How can an antibody cover greasy helices while also satisfying the charges beside them? This site on the RNase III domain of ribonuclease 3 from Xylella fastidiosa posed that problem, with aliphatic side chains next to arginines, acidic residues and a loop bearing a tryptophan. All structures and binding outcomes here were computed by a model, and none was measured.

Target sequence: ASDYQQRIGYVFTDPSLLLQALRHRSAGTPHNERLEFLGDSVVNLLIAEALFQRWPRADEGALTRARSELVRETSLASIARTMQLGEQLILGPGELKSGGHRRDSILADAVEAVIAAIYLDAD

Starting antibody Fv: VH: EVQLVQSGAEVKKPGASVKVSCKASGYTSGFNSMHWVRQAPGQGLEWIGGIITDDGDTIYRRKFQGRVTMTADTSTSTVYMELSSLRSEDTAVYYCARLDIGSPAYWGQGTLVTVSS VL: DVQVTQSPSSLSASVGDRVTITCRSSQSVTLRFLYNFFSWYLHKPGKAPQLLIYEASKRASGVPDRFSGSGSGTDFTLTISSLQPEDFATYYCMQDYTFPVTFGQGTKVEIK

Here is the predicted structure of the unmutated complex.
């Protein structure tokens, strides 16, 4: 847990936010779905801002399409694998047994939830 | 998979212009941009500029501003780079490259442009 | 403009050696927690640049596992764990976080 905070480059003031972000619904409460909801907006904002600054004359349609590519499930799951999130996930026994720690949907949701947890903690 | 095939080598005199083409094949989804990079003999890699093929919007490196024009023809999946007022120091191999965020880059085979009197 | 400083400018090494090349950008090229806009290329005369590492640490398809990349923010490293004869080349790092896209000056790796 403390090694993982070093890996992602953020040390939590309230570690319970990180634990919540890592907990899939299958492992009980508090699970990460509300954090995922908030994180979706935070991730979209960060990527939209980066695109806006890189191509200042691109039309809105091009920016929207590019953002959609960068926030889609496979892209976020790739980010999660780079962060080695799968090893940190808190999954219920059935979900773990079926390979949930490697599933794109679970990994992508967890990235969003972790970003939300950082956002809330850094306030 | 993306393949980028460039037009052939060019020999030009100082003061002329050159137009190099880069044809993309293979499907990509999402944001499409093409970039041009050159390498003069004995020198490193130098980015010239880029173009968004969807709307034709461009960004050029300041040193090339006013001498370079990039255009896209979506019907043929081809991007062009035209460099005018050529000087001997513009002798280089010119590459087109696809540099997408979060994805591997793809490069054309290169086009040698020689500027000599 | 983001300046990228690469070191060393050249090195000589034997087959089997571990080689480390570093790059430092003048400002962060990382979208924190999401993307690293940093890549490494191998370049041989007469050939297009060959992508080795993208996103600071991801190996491109077909690149041997002796190549690895690390770093984020401003400091990035390419490591070749056991140098092979085909690894003789010039290596470049690149940032594409902001325009202009900028490259390191290059590292020429010569095999003894």
């Amino acid at each position: 847990a403390s090694d993982y905070q070093q890996r992602i480059g953020y040390v939590f003031t309230d570690p319970s936010l990180l634990l919540q972000a890592l907990r899939h619904r299958s492992a009980g409460t508090p699970h990460n779905e509300r954090l995922e909801f908030l994180g979706d907006s935070v991730v979209n904002l960060l990527i939209a801002e980066a695109l806006f600054q890189r191509w200042p004359r691109a039309d809105e349609g091009a920016l929207t399409r590019a953002r959609s590519e960068l926030v889609r499930e496979t892209s976020l799951a790739s980010i999660a694998r780079t962060m080695q999130l799968g090893e940190q996930l808190i999954l219920g026994p059935g979900e773990l047994k079926s390979g949930g720690h490697r599933r794109d949907s679970i990994l992508a949701d967890a990235v969003e939830a972790v970003i939300a947890a950082i956002y809330l903690d850094a306030d | 998979e993306v393949q980028l095939v460039q037009s052939g080598a060019e020999v030009k005199k100082p003061g002329a212009s050159v137009k190099v083409s880069c044809k993309a094949s293979g499907y990509t989804s999402g944001f499409n941009s093409m970039h041009w990079v050159r390498q003069a003999p004995g020198q490193g890699l130098e980015w010239i500029g880029g173009i968004i093929t969807d709307d034709g919007d461009t960004i050029y490196r300041r040193k090339f501003q006013g001498r370079v024009t990039m255009t896209a023809d979506t019907s043929t999946s081809t991007v062009y780079m035209e460099l005018s007022s050529l000087r001997s120091e513009d002798t280089a191999v010119y590459y087109c490259a696809r540099l997408d965020i979060g994805s591997p880059a793809y490069w054309g085979q290169g086009t040698l442009v020689t500027v000599s009197s | 403009d983001v300046q990228v400083t690469q070191s060393p400018s050249s090195l000589s090494a034997s087959v089997g050696d571990r080689v480390t090349i570093t790059c430092r950008s003048s400002q962060s090229v990382t979208l924190r927690f999401l993307y690293n806009f940093f890549s490494w290329y191998l370049h041989k005369p007469g050939k297009a640049p060959q992508l080795l590492i993208y996103e600071a640490s991801k190996r491109a398809s077909g690149v041997p596992d002796r190549f690895s990349g690390s770093g984020s923010g401003t400091d990035f490293t390419l490591t070749i764990s056991s140098l092979q004869p085909e690894d003789f080349a010039t290596y470049y790092c690149m940032q594409d976080y902001t325009f202009p896209v900028t490259f390191g000056q290059g590292t020429k790796v010569e095999i003894k």

Numbering ran sequentially along each chain. At the start, light-chain CDR1 lay against target helix residues including I47, L70, I79 and I115. Both chains contacted target W55, and heavy-chain CDR2 followed the target loop from there to D59. Each trial was compared with the parent, the best design so far.

## Trial 1: Light-chain 98

The light-chain mutation T98R left computed binding about the same. In CDR3, threonine had no steady partner, while the longer arginine hydrogen-bonded to target Q53. Such a bond may only replace bonds to water. The mutation was not kept.

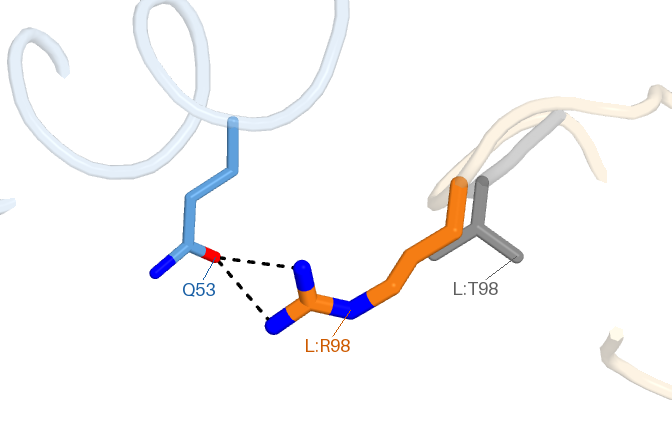
Light-chain T98R beside target Q53, with the old side chain gray, the new one orange and the target blue. The close-ups each come from a single predicted structure, whose polar contacts are dashed; the text goes by what most predictions agree on, which may be fewer bonds.

## Trial 2: Heavy-chain 58

Heavy-chain T58A was neither favored nor disfavored by the calculation, and the parent stayed. The CDR2 threonine had hydrogen-bonded through its backbone to target R57, which alanine only grazed. That contact apparently contributed little.

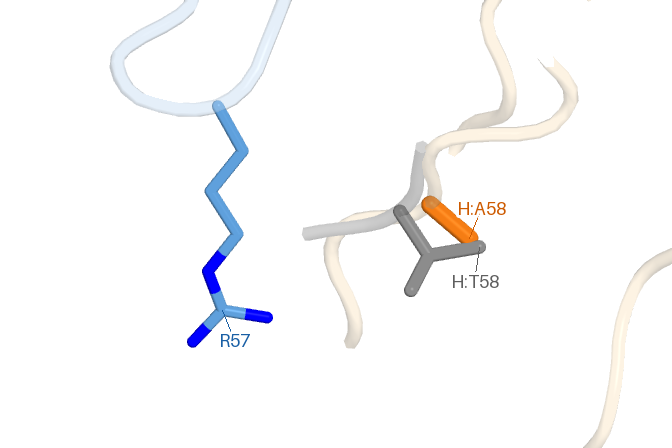
Heavy-chain T58A beside target R57.

## Trial 3: Light-chain CDR1 and CDR3

With light-chain L31I, F37W, T98R and F99W, the design was predicted to bind more tightly and became the parent. Position 31 shifted from target L46 and I47 to I47 and A50, while position 37 traded target R54 for A50 and L70. The arginine bonded to target Q53, and position 99 kept target W55 but left R54. Broader rings may have covered the nonpolar surface better, although this trial could not apportion the gain.

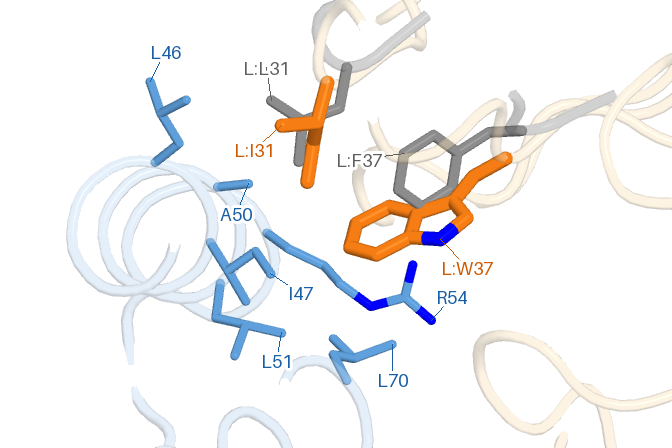
Light-chain L31I and F37W among target L46, I47, A50, R54 and L70.

## Trial 4: Heavy-chain 52, light-chain 35

Heavy-chain I52Q with light-chain Y35F sent computed binding sharply down, and neither was kept. Isoleucine had rested on target W55, whereas the polar glutamine lay against target A58. Phenylalanine preserved the tyrosine's packing with target I47, L70 and I79 but lacked the hydroxyl to bond to the L70 backbone. Either loss could have mattered.

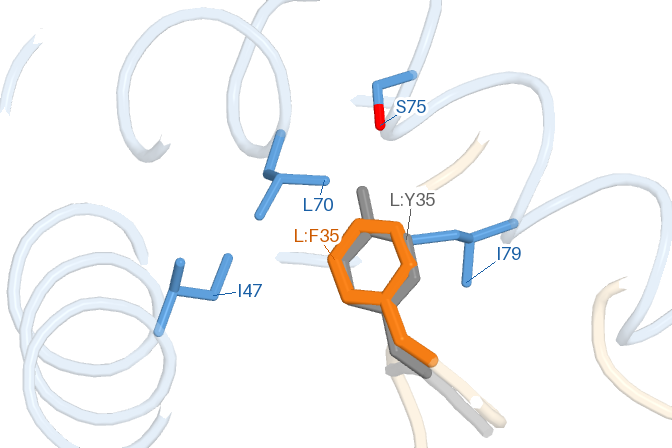
Light-chain Y35F among target I47, L70, S75 and I79.

## Trial 5: Position 32 in each chain

Heavy-chain N32Y and light-chain R32Q were together computed to be favorable, and both entered the parent. The light-chain arginine's hydrogen bond to the target G9 backbone gave way to glutamine packing against target I115. A neutral side chain may have suited that greasy neighborhood better. Heavy-chain 32 had no lasting target contact before or after, though an indirect contribution remained possible.

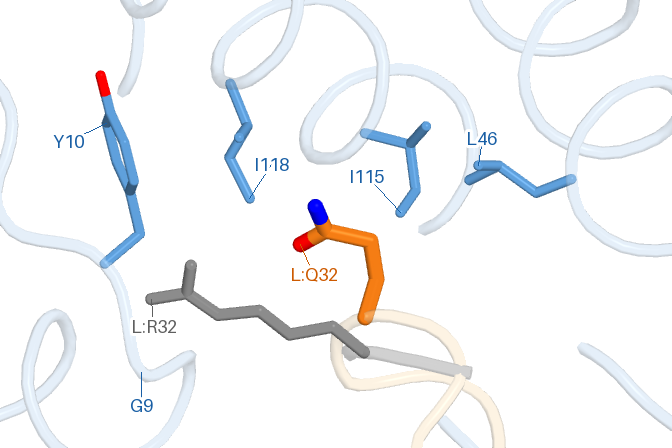
Light-chain R32Q near target G9, Y10, L46, I115 and I118.

## Trial 6: Both CDR1 loops and heavy-chain 58

Heavy-chain G30I, F31S and T58V with light-chain Y35M were far inferior by the score and were dropped. Heavy-chain F31 had spanned target W55, A62 and A66, but serine reached only R65. Methionine lost the tyrosine's contact with target I79 and its bond to the L70 backbone. The new isoleucine merely brushed the target, and valine made a backbone bond to target R57. Removing the aromatic rings was the likeliest cost.

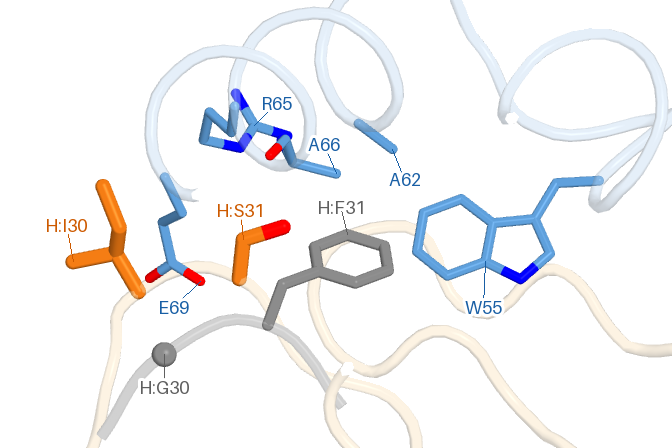
Heavy-chain F31S and G30I near target W55, A62, R65, A66 and E69.

## Trial 7: Conservative swaps in both chains

Heavy-chain S33T and D54E with light-chain W37F and W99F were predicted to bind more weakly, so the parent stood. Glutamate kept the salt bridge to target R65 but lost A62, and light-chain 37 gave up target A50 and L70. New contacts from the threonine to target W55 and from light-chain F99 to target R54 evidently did not compensate.

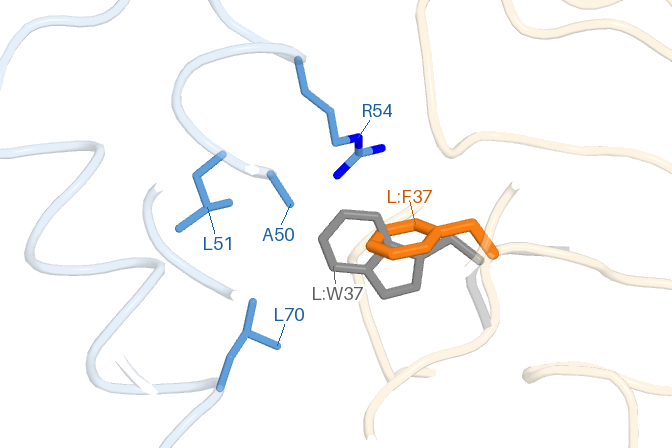
Light-chain W37F beside target A50, L51, R54 and L70.

## Trial 8: Both CDR1 loops and light-chain 98

Heavy-chain G30Y plus light-chain L34M, Y35F and R98Y were strongly disfavored by the calculation and set aside. Heavy-chain Y30 reached target R65, methionine added target V111, and light-chain Y98 maintained a bond to target Q53. Light-chain 35, however, lost target I47 and the bond to the L70 backbone. As in trial 4, the missing hydroxyl was a suspect, though it was not tested alone.

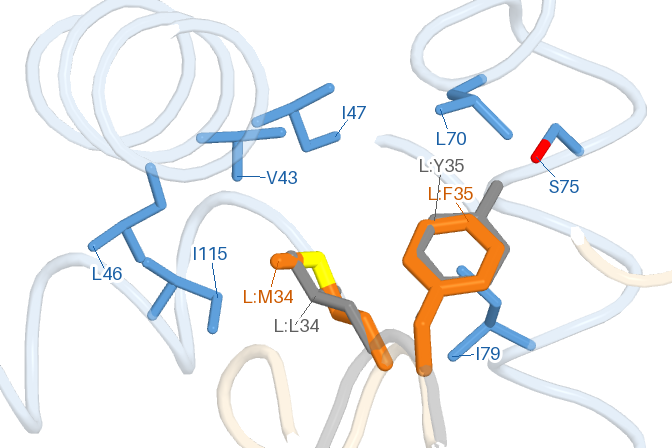
Light-chain L34M and Y35F among target V43, I47, L70, I79 and I115.

## Trial 9: Heavy-chain 102

With heavy-chain G102V, computed binding went up, giving a new parent. The CDR3 glycine had made no steady contact, whereas valine settled against target L70, already bordered by light-chain Y35 and W37. A small branched side chain probably buried more of that leucine. Heavy-chain F31 also gained packing against target R65 and E69.

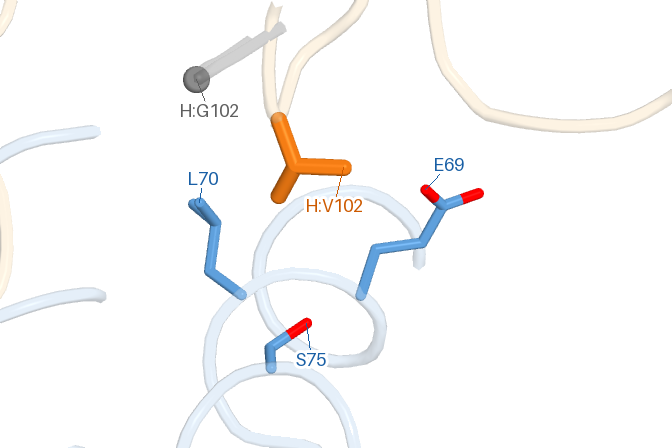
Heavy-chain G102V near target E69, L70 and S75.

## Trial 10: Charged and aromatic positions

Heavy-chain D54E with light-chain W37F, R98K and W99F lowered computed binding greatly, and none was retained. Glutamate held the salt bridge to target R65 without aspartate's packing on A62 and R65. Light-chain 37 lost target R54 and L70, lysine failed to bond to target Q53, and light-chain 99 added target R54. Preserving charge and aromatic character seemed insufficient when shapes changed.

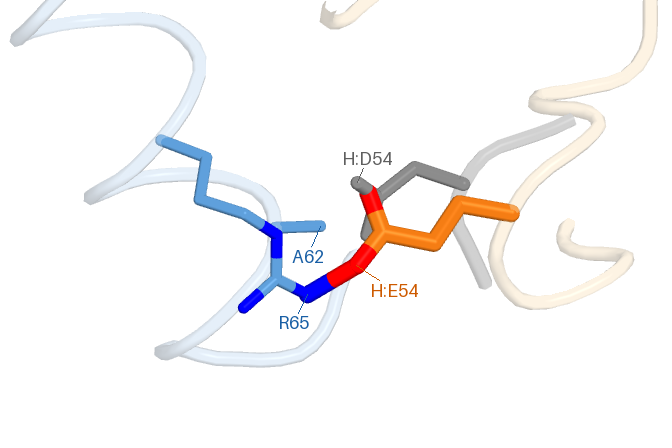
Heavy-chain D54E beside target A62 and R65.

## Trial 11: Light-chain 99

Light-chain W99F alone was inferior by the score, so tryptophan stayed. Phenylalanine touched target R54 as well as W55, but heavy-chain F31 lost its packing against target W55, R65 and E69. The larger indole may have held W55 in a way that suited the surrounding interface.

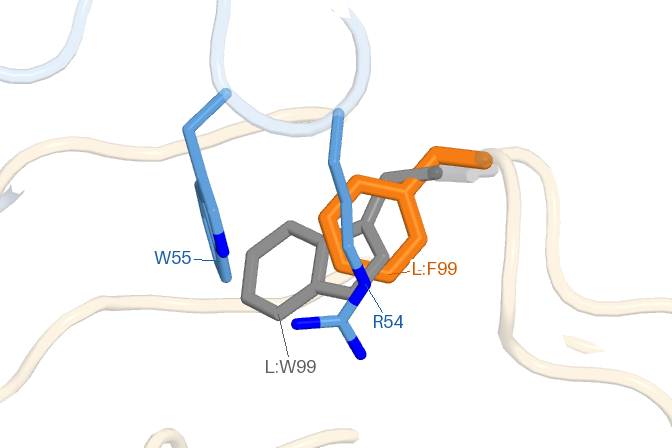
Light-chain W99F beside target R54 and W55.

## Trial 12: An aspartate in each chain

Heavy-chain D54R and light-chain D96Y were computed to be highly unfavorable together and were discarded. The first replaced a salt bridge to target R65 with a nearby like charge. The second kept a backbone hydrogen bond to target R54 but removed the salt bridge there. Depriving both arginines of their acidic partners plausibly explained the fall.

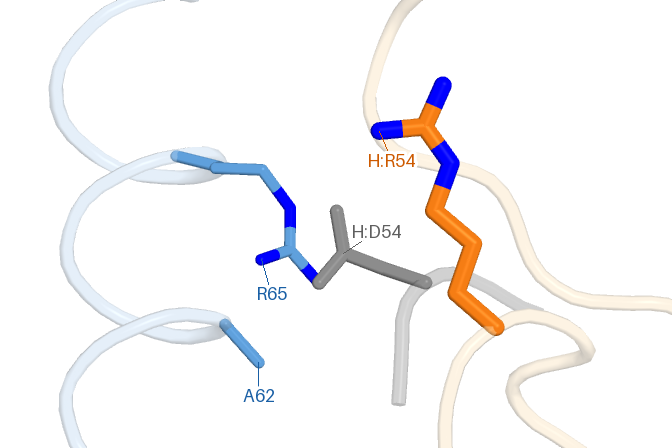
Heavy-chain D54R beside target A62 and R65.

## Trial 13: Light-chain 31 and 35

The variant carrying light-chain I31N and Y35L was predicted to bind much more weakly and was not adopted. In the parent, these residues covered target L46, I47, A50, L70 and I79. The variant could not be placed reliably on the target, so its contacts offered no explanation.

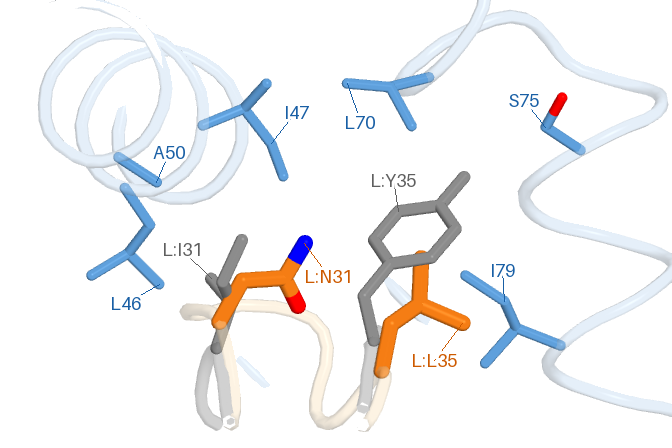
Light-chain Y35L and I31N, laid onto the parent's pose, near target L46, I47, A50, L70 and I79.

## Trial 14: Heavy-chain CDR2, light-chain 31 and 98

After heavy-chain I52E and D54P with light-chain I31V and R98K, computed binding fell steeply, leaving the parent in place. Glutamate gained hydrogen bonds to the backbone of target R57 and A58. Proline, however, forfeited the salt bridge to target R65, valine lost target A50, and lysine lost the bond to target Q53. The new bonds apparently could not repay those losses.

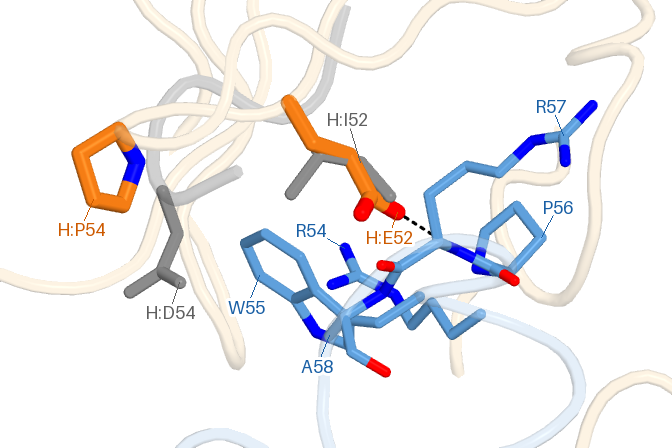
Heavy-chain I52E and D54P near target R54 through A58, with the parent laid onto the new pose.

## Trial 15: Tyrosine at light-chain 99

Light-chain W99Y was heavily disfavored by the calculation and was not kept. Tyrosine still lay against target W55, adding a hydrogen bond to it and contact with target R54. Meanwhile, heavy-chain F31, D55 and I59 lost packing against target R65, A62 and W55, respectively. As with phenylalanine, a smaller ring seemed to gain local contacts at the heavy chain's expense.

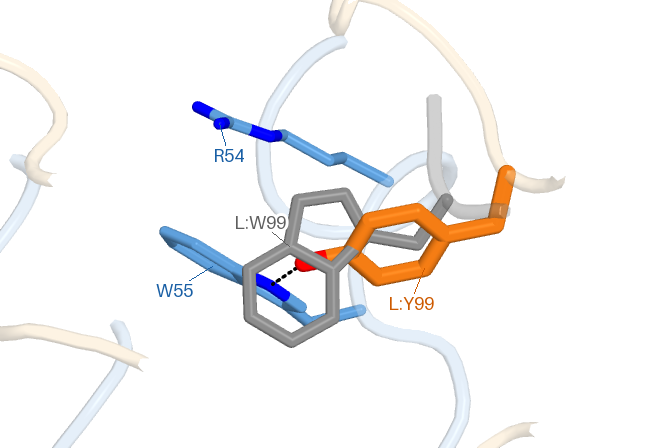
Light-chain W99Y beside target R54 and W55.

## Trial 16: Heavy-chain 55 and the light-chain loops

Heavy-chain D55S with light-chain Q32F, W37F and R98T was far inferior by the score and was rejected. Serine removed a like charge near target D59, but also the bond to its backbone and the packing against D59 and A62. Light-chain 32 exchanged target I115 and I118 for L46, light-chain 37 lost target L70, and threonine made no bond to target Q53. Any relief from repulsion was presumably outweighed.

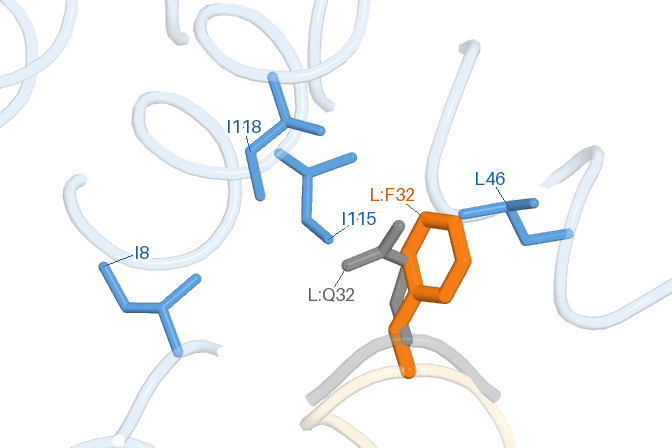
Light-chain Q32F among target I8, L46, I115 and I118.

## The resulting design

The best design came from trial 9 and was predicted to bind far more tightly than the start. It carried heavy-chain N32Y and G102V with light-chain L31I, R32Q, F37W, T98R and F99W.

Final sequence: VH: EVQLVQSGAEVKKPGASVKVSCKASGYTSGFYSMHWVRQAPGQGLEWIGGIITDDGDTIYRRKFQGRVTMTADTSTSTVYMELSSLRSEDTAVYYCARLDIVSPAYWGQGTLVTVSS VL: DVQVTQSPSSLSASVGDRVTITCRSSQSVTIQFLYNWFSWYLHKPGKAPQLLIYEASKRASGVPDRFSGSGSGTDFTLTISSLQPEDFATYYCMQDYRWPVTFGQGTKVEIK

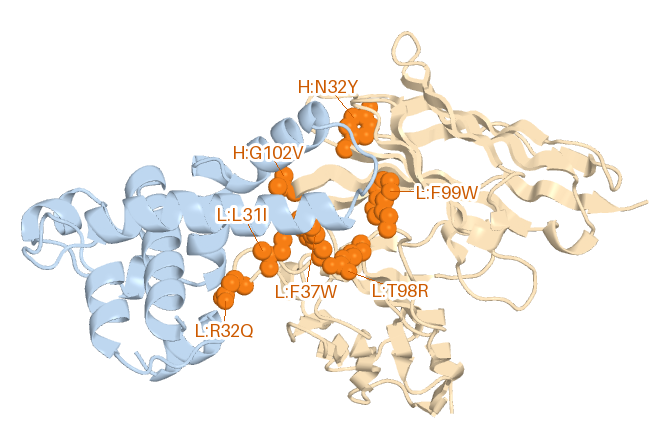
The final complex, with the target pale blue, the binder pale orange and the side chains that differ from the start as orange spheres.

The predictions favored hydrophobic cover for the target helices, supplied by light-chain I31, F33, L34, Y35 and W37 and heavy-chain V102, with neutral light-chain Q32 alongside. Around target W55, they favored tryptophan at light-chain 99, accompanied by aromatic F31 and aliphatic I52 on the heavy chain. Favored designs also kept aspartates at heavy-chain 54 and light-chain 96, facing target R65 and R54, and bonds to the target backbone from light-chain Y35 and heavy-chain D55.

Only heavy-chain V102 and light-chain W99 had their advantage isolated by single mutations. Within that limit, the calculations argued against shrinking the interface aromatics, removing the light-chain Y35 hydroxyl, disturbing the salt bridges, or trading established packing for a new hydrogen bond.